Student: The target is a START domain protein, with this sequence: MTTNPAFEHTPDGRKIVVGRELSVGRDIAWNLLRNTQQWTEWGPSVRAVECNQQFIDIDTTGRVQTVGGLWLPFEITSCLSYRWHWRVMKLPATGHRVDQPSTGSPREGCRVIFELPILAAWYIPVCSRALDRIESILL

The starting binder is this nanobody: QVQLVESGGGLVRTGGSLRLSCAASGSTSGLYGMKWYRQAPGLQREWIATISRRGFPYYASSVEGRFTGSRENEETVYLYLNNLEPEDTAVYYCEVEDKETRQYYWGQGTQVTVSS

This is the structural model for those sequences.
Amino acid sequence: MTTNPAFEHTPDGRKIVVGRELSVGRDIAWNLLRNTQQWTEWGPSVRAVECNQQFIDIDTTGRVQTVGGLWLPFEITSCLSYRWHWRVMKLPATGHRVDQPSTGSPREGCRVIFELPILAAWYIPVCSRALDRIESILL
Amino acid sequence: QVQLVESGGGLVRTGGSLRLSCAASGSTSGLYGMKWYRQAPGLQREWIATISRRGFPYYASSVEGRFTGSRENEETVYLYLNNLEPEDTAVYYCEVEDKETRQYYWGQGTQVTVSS
Repeated sequence: MTTNPAFEHTPDGRKIVVGRELSVGRDIAWNLLRNTQQWTEWGPSVRAVECNQQFIDIDTTGRVQTVGGLWLPFEITSCLSYRWHWRVMKLPATGHRVDQPSTGSPREGCRVIFELPILAAWYIPVCSRALDRIESILL
Repeated sequence: QVQLVESGGGLVRTGGSLRLSCAASGSTSGLYGMKWYRQAPGLQREWIATISRRGFPYYASSVEGRFTGSRENEETVYLYLNNLEPEDTAVYYCEVEDKETRQYYWGQGTQVTVSS
């Protein structure tokens, strides 16, 4: 139940994954990750969000404000089966998913995972901090 | 060592309301937030709500909109049960997990009975 970076093949290619087991139901974690009103609470790189949809779906668009104050456009490029992926400034960005727990029921546990391009390994600490925040929000 | 005590159960009519409380005692500083479960006769225990350590509440779909959770302090949470129906009849339990040991603690439960 610790955060250990690893490599996985994903629908968007081979990625670095940063994940954590949490004692929270899969759907609850999933809804937190899709809720744009909560992105500033768990996303260390997100200062503000402008989006007309509270919960994202495929093709949802909007803008995120970086910690430096710049507003960057985003588009959700996939959002199904407990995984979503997006583009920011039209560049592929992080993947977000919630897997079944390694043991026990998905109603009581899950594994929250961030997927990074291999060249973005410098972002691993940011993902670990996001997982800390998610744990703090939900547990 | 942690002990949990639920209270506030009772007999109410359909459409009625109750407030349950869960109080933790003992070595409570290392605990995650409190979860509420219920178990109706002949059924498996069902998760219904969580009030996180920070006081963030969330609910199972079966009770969302009718039940409301809140945290009074680090040791005590409430669960407000509104618009109760006979199907809500169950023993209600609270549960907490220790962050370090991952050990789970359960209360003994409080009975809620909803009459027609």

Tutor: Every structure and effect here is a computed prediction, with nothing measured in a lab.

Student: Numbering straight along each chain, what do the binder mutations G33H in CDR1 and Y58K in CDR2 do?

Tutor: Together they are computed to be strongly unfavorable, so the starting sequence remains the working design. The binder's Y58 rests against target V24, I28 and L138 and hydrogen-bonds to the L138 backbone, while its G33 just grazes target L139. The mutant has no reliable placement. Lysine may suit that hydrophobic patch poorly, or histidine may crowd the space at glycine, but this design cannot separate the two.

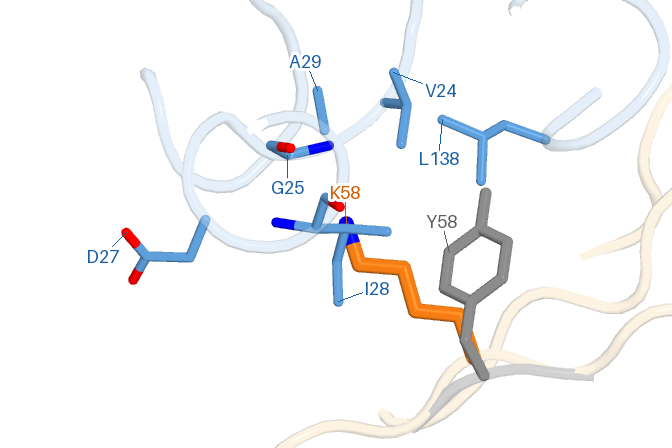
Y58K laid onto the earlier pose near target V24, I28 and L138, with the old side chain gray, the new one orange and target residues blue. Here and below, any dashes link polar atoms that lie close in one sampled model; the text follows the consensus of the predictions, so the two can differ.

Student: What about R54K in CDR2 with R102T in CDR3?

Tutor: That pair is computed to be unfavorable and is dropped. Binder R54 forms a salt bridge with target E41 and touches S136 and I137, whereas the shorter lysine keeps only S136, with a hydrogen bond. Threonine gives up R102's contact with target M1. Binder Y32 and K35 also lose hydrogen bonds to target E135 and S23, respectively, so the cost could have several sources.

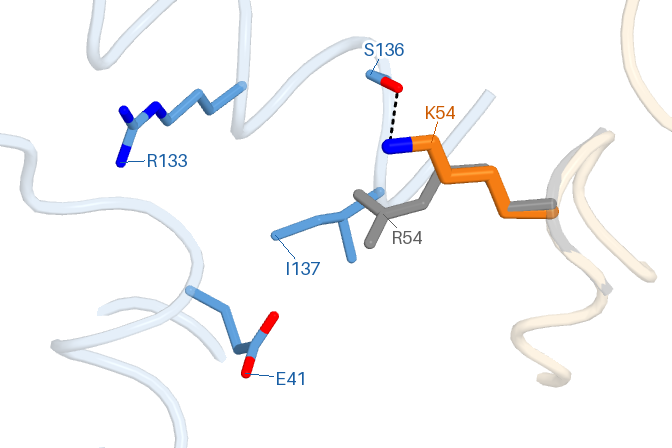
R54K beside target E41, S136 and I137.

Student: And Y59L in CDR2 with R102K?

Tutor: This design is computed to be very unfavorable, and its pose is uncertain. Binder Y59 has no lasting target contact to lose, and lysine preserves the charge of R102, which lies against target M1. The contacts do not explain so large a drop.

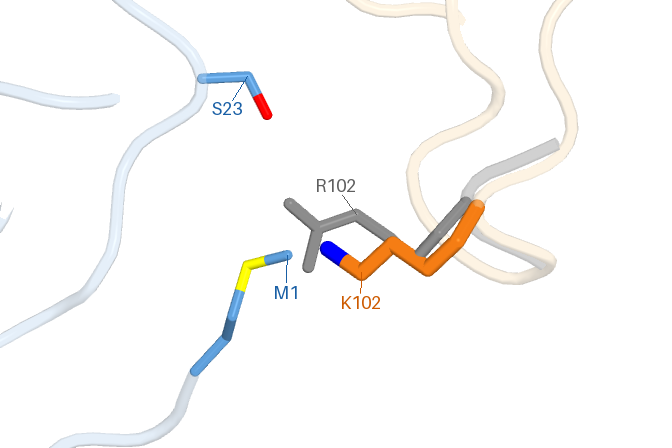
R102K laid onto the earlier pose, near target M1 and S23.

Student: How does Y32H in CDR1 fare alone?

Tutor: It is computed to be strongly unfavorable. The binder's tyrosine lies against target E135 and L139 and hydrogen-bonds to E135; with histidine, no dependable pose emerges. Histidine is also aromatic, but it is smaller and more polar, and probably cannot both reach the glutamate and cover the leucine.

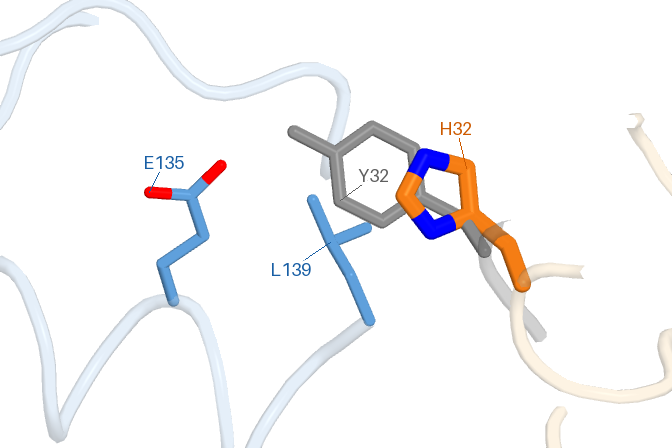
Y32H with target E135 and L139.

Student: What happens with S52W in CDR2 and R102Y?

Tutor: The result is computed to be highly unfavorable, with no trustworthy pose. Binder S52 sits against target L138 and L139 and hydrogen-bonds to the I137 backbone. Tryptophan plausibly needs more room than exists so close to the target's main chain, though replacing binder R102 may contribute too.

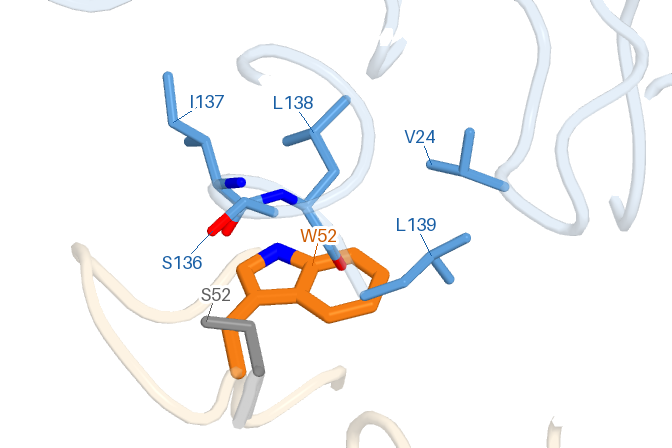
S52W laid onto the earlier pose, beside target I137, L138 and L139.

Student: What about Y32L with P57A in CDR2?

Tutor: These are computed to be strongly unfavorable, and the binder cannot be placed with confidence. Leucine is hydrophobic but has no hydroxyl to offer target E135. Binder P57 makes no steady target contact, so losing Y32 is the likelier cause, consistent with Y32H.

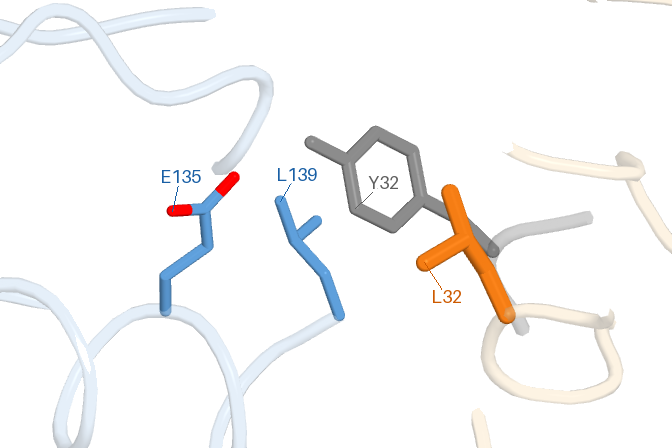
Y32L next to target E135 and L139.

Student: And Y58Q by itself?

Tutor: It is computed to be very unfavorable, again without a reliable pose. Glutamine can form hydrogen bonds, but it lacks the broad ring that tyrosine sets against target V24, I28 and L138. This single mutation suggests that covering those hydrophobic side chains matters.

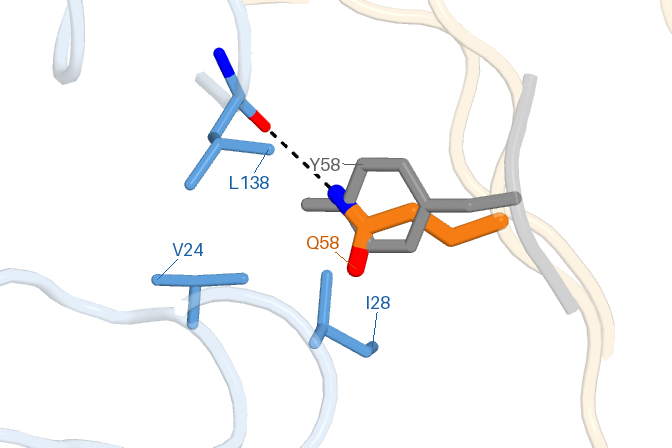
Y58Q facing target V24, I28 and L138.

Student: What does S52A do?

Tutor: S52A is computed to be favorable and enters the working design. Alanine keeps the contact with target L139 but gives up L138 and the hydrogen bond to the I137 backbone. Nearby packing thins, including binder Y58 against target V24, while binder R102 and Y104 in CDR3 gain hydrogen bonds to target S23. Perhaps the smaller side chain lets the nanobody settle in a way that suits CDR3.

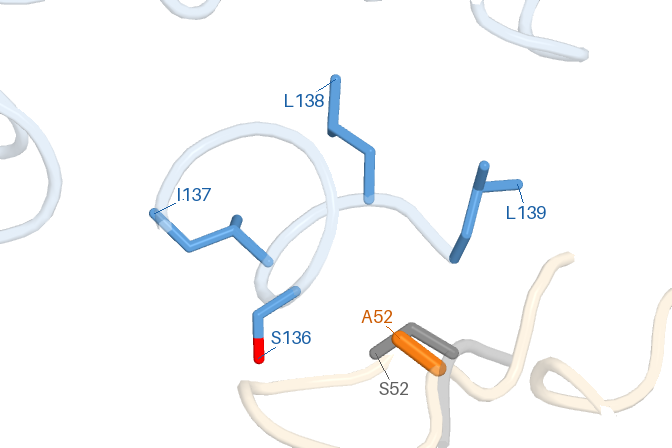
S52A beside target I137, L138 and L139.

Student: On that background, what about Y32T with Y58R?

Tutor: The combination is computed to be strongly unfavorable, and no convincing pose remains. It removes both the ring against target E135 and L139 and the ring against target I28 and L138, along with their hydrogen bonds. Short threonine and charged arginine are probably poor substitutes, though their shares of the loss are unknown.

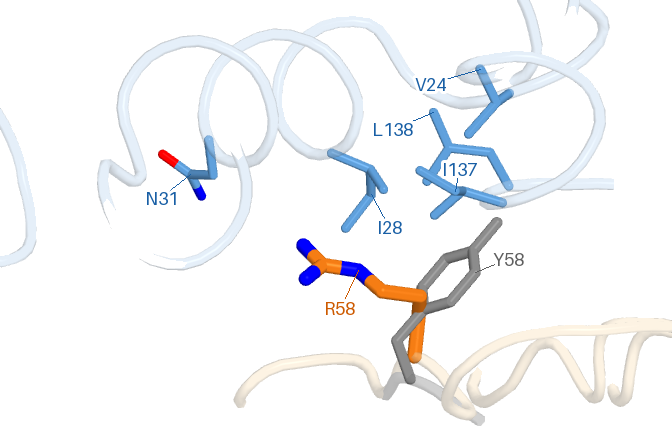
Y58R laid onto the earlier pose, near target I28, N31 and L138.

Student: And Y58R with Y104D?

Tutor: This too is computed to be highly unfavorable, with the placement unresolved. Arginine again brings charge to the hydrophobic patch at target I28 and L138, while aspartate replaces the binder tyrosine that bonds to target S23. Given Y58Q, losing Y58 could be enough, so little can be concluded about aspartate.

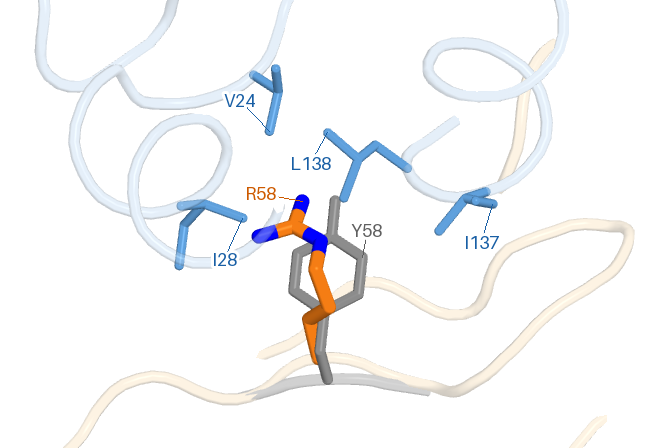
Y58R laid onto the earlier pose, among target V24, I28, I137 and L138.

Student: How do R102F and Y104A fare?

Tutor: They are computed to be very unfavorable. Both binder positions lose their hydrogen bonds to target S23, which these nonpolar side chains cannot make. The pose shifts: binder F56 gains contact with target I137 and L138, but binder Y32, K35 and W47 lose contacts with target E135, S23 and I28, respectively. The polar CDR3 contacts may help hold the whole nanobody in position.

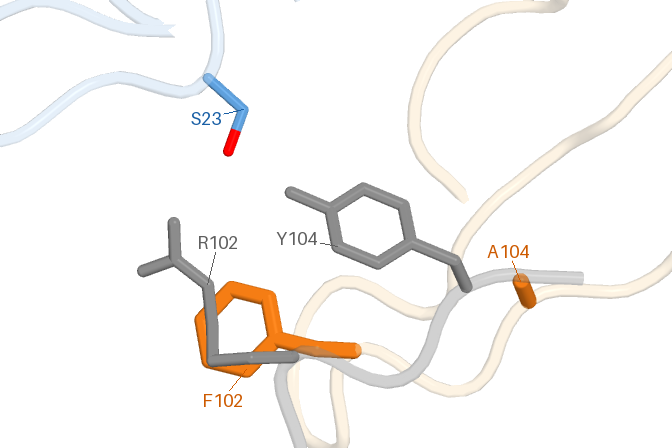
R102F and Y104A around target S23.

Student: What about F56L in CDR2 with Y104R?

Tutor: This pair is computed to be favorable, and both join S52A in the working design. Binder position 104 trades its hydrogen bond to target S23 for a salt bridge with E108, an acidic loop residue suited to a long, positive side chain. Neither residue at binder position 56 touches the target steadily here. The salt bridge is the likelier explanation, although the mutations are not tested separately.

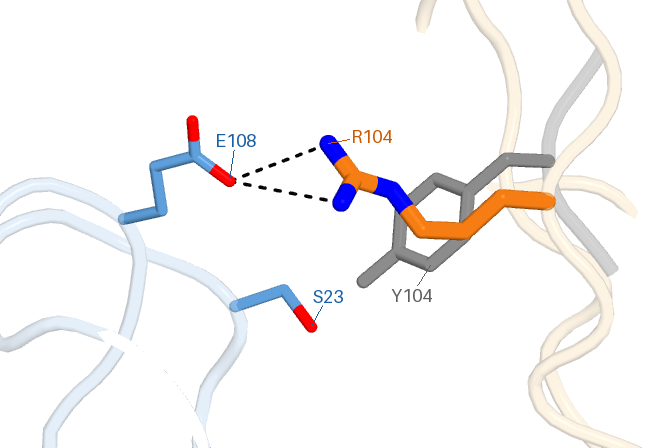
Y104R with target S23 and E108.

Student: What do R54K and P57A do together?

Tutor: They are computed to be favorable, and both are carried forward. By now binder R54 only brushes target S136, with no E41 salt bridge to lose, and lysine makes a hydrogen bond to S136. Binder A57, like the proline, has no steady contact, but its neighbor L56 now meets target I137, and the binder's framework Y37 bonds to target E108. Each mutation appears earlier in an unfavorable pair, so the partner mutation or the background seems to matter.

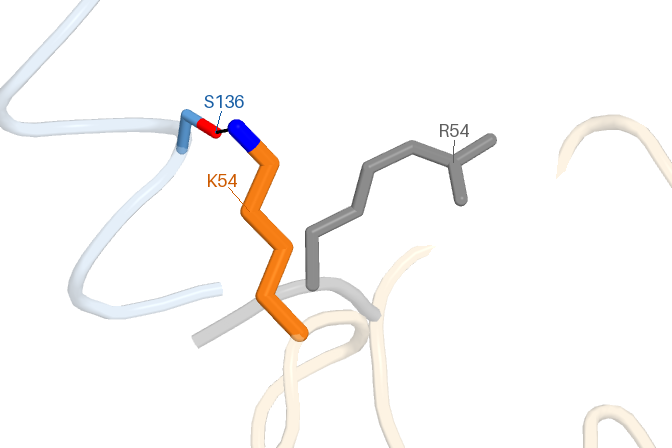
R54K next to target S136.

Student: And A52T?

Tutor: It is computed to be unfavorable, so alanine stays. Threonine touches target L138 as well as L139, and binder Y58 regains target V24. Those added contacts do not explain the decline. A branched side chain may simply fit less comfortably here, in keeping with alanine's advantage over serine.

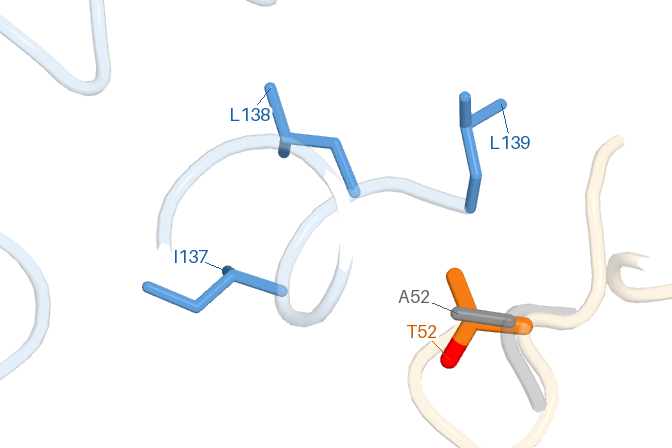
A52T beside target I137, L138 and L139.

Student: What happens with E97V in CDR3?

Tutor: That mutation is computed to be unfavorable. The binder's glutamate hydrogen-bonds to target S23, whereas valine makes no lasting contact. Binder R102 also loses its bond to S23, and binder Y37 comes away from target E108. The glutamate may therefore help organize the surrounding polar contacts.

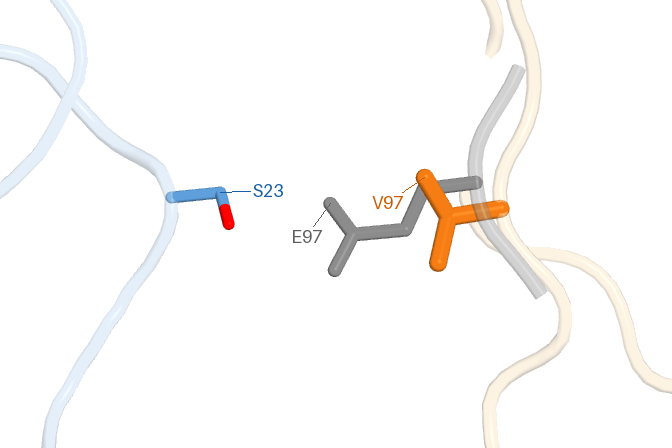
E97V near target S23.

Student: How about A52T with R104F?

Tutor: This design is computed to be strongly unfavorable. Threonine again meets target L138 and L139, while phenylalanine loses the salt bridge to target E108 and only skims S23. Binder Y37 and L56 also lose target E108 and I137, respectively. Since A52T alone costs less, the extra penalty points to R104F, probably through the missing charge.

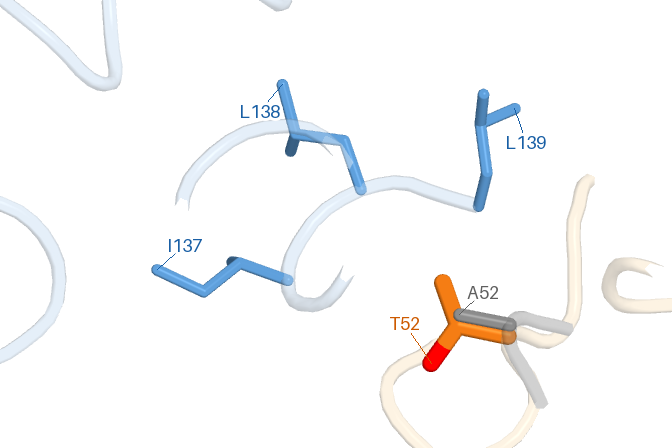
A52T shown with target I137, L138 and L139.

Student: What does Y58F do?

Tutor: Y58F is computed to be unfavorable. The ring still rests on target I28 and L138, but without the hydroxyl the hydrogen bond to the L138 backbone disappears, and binder L56 loses target I137. The penalty is milder than for Y58Q on the starting background, which suggests that the ring does much of the work and the hydroxyl adds to it.

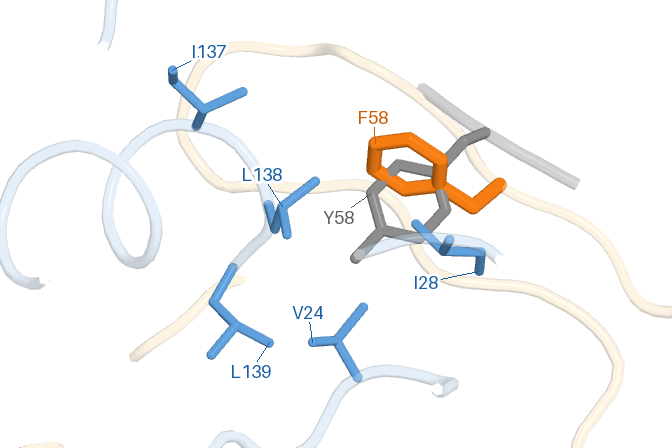
Y58F facing target I28, I137 and L138.

Student: And A52L with R104K?

Tutor: The pair is computed to be highly unfavorable, and the nanobody adopts a different pose. Binder position 52 leaves target L139 for Q38, while lysine at 104 lacks the salt bridge to target E108 and merely grazes L139. Leucine may be too bulky for the original fit, so this design cannot tell us whether lysine alone could replace arginine.

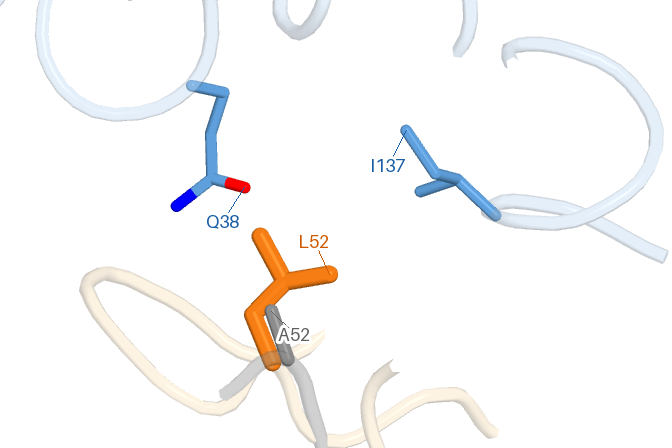
A52L with the old binder laid onto the new pose, near target Q38 and I137.

Student: Which design is best overall?

Tutor: The working design carrying S52A, R54K, F56L, P57A and Y104R. It is computed to be far more favorable than the start, and its interface is predicted with confidence.

Its sequence is: QVQLVESGGGLVRTGGSLRLSCAASGSTSGLYGMKWYRQAPGLQREWIATIARKGLAYYASSVEGRFTGSRENEETVYLYLNNLEPEDTAVYYCEVEDKETRQRYWGQGTQVTVSS

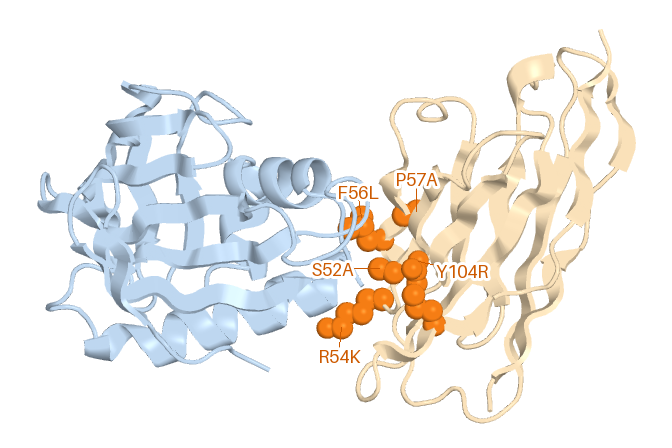
The whole final complex, with the target pale blue, the binder pale orange and side chains that differ from the start as orange spheres.

Student: So what does this target want from a binder?

Tutor: The predictions favor a close fit around the end of the target sequence, from E135 to L139. Keep tyrosine at binder position 32, against target E135 and L139, and at 58, against target I28 and L138, since each supplies both a ring and a hydrogen bond. Keep binder position 52 small, preferably alanine, near where the backbones of binder G33 and R53 bond to that of target L139. Binder K54 and L56 add contacts with target S136 and I137, though their individual worth is untested.

The predictions also favor polar partners for the target's loops: binder K35, E97 and R102 around target S23, and binder Y37 with an arginine at 104 for target E108. They argue against replacing the tyrosine at binder position 32 or 58, adding bulk at 52, or putting nonpolar side chains at 97 or 104.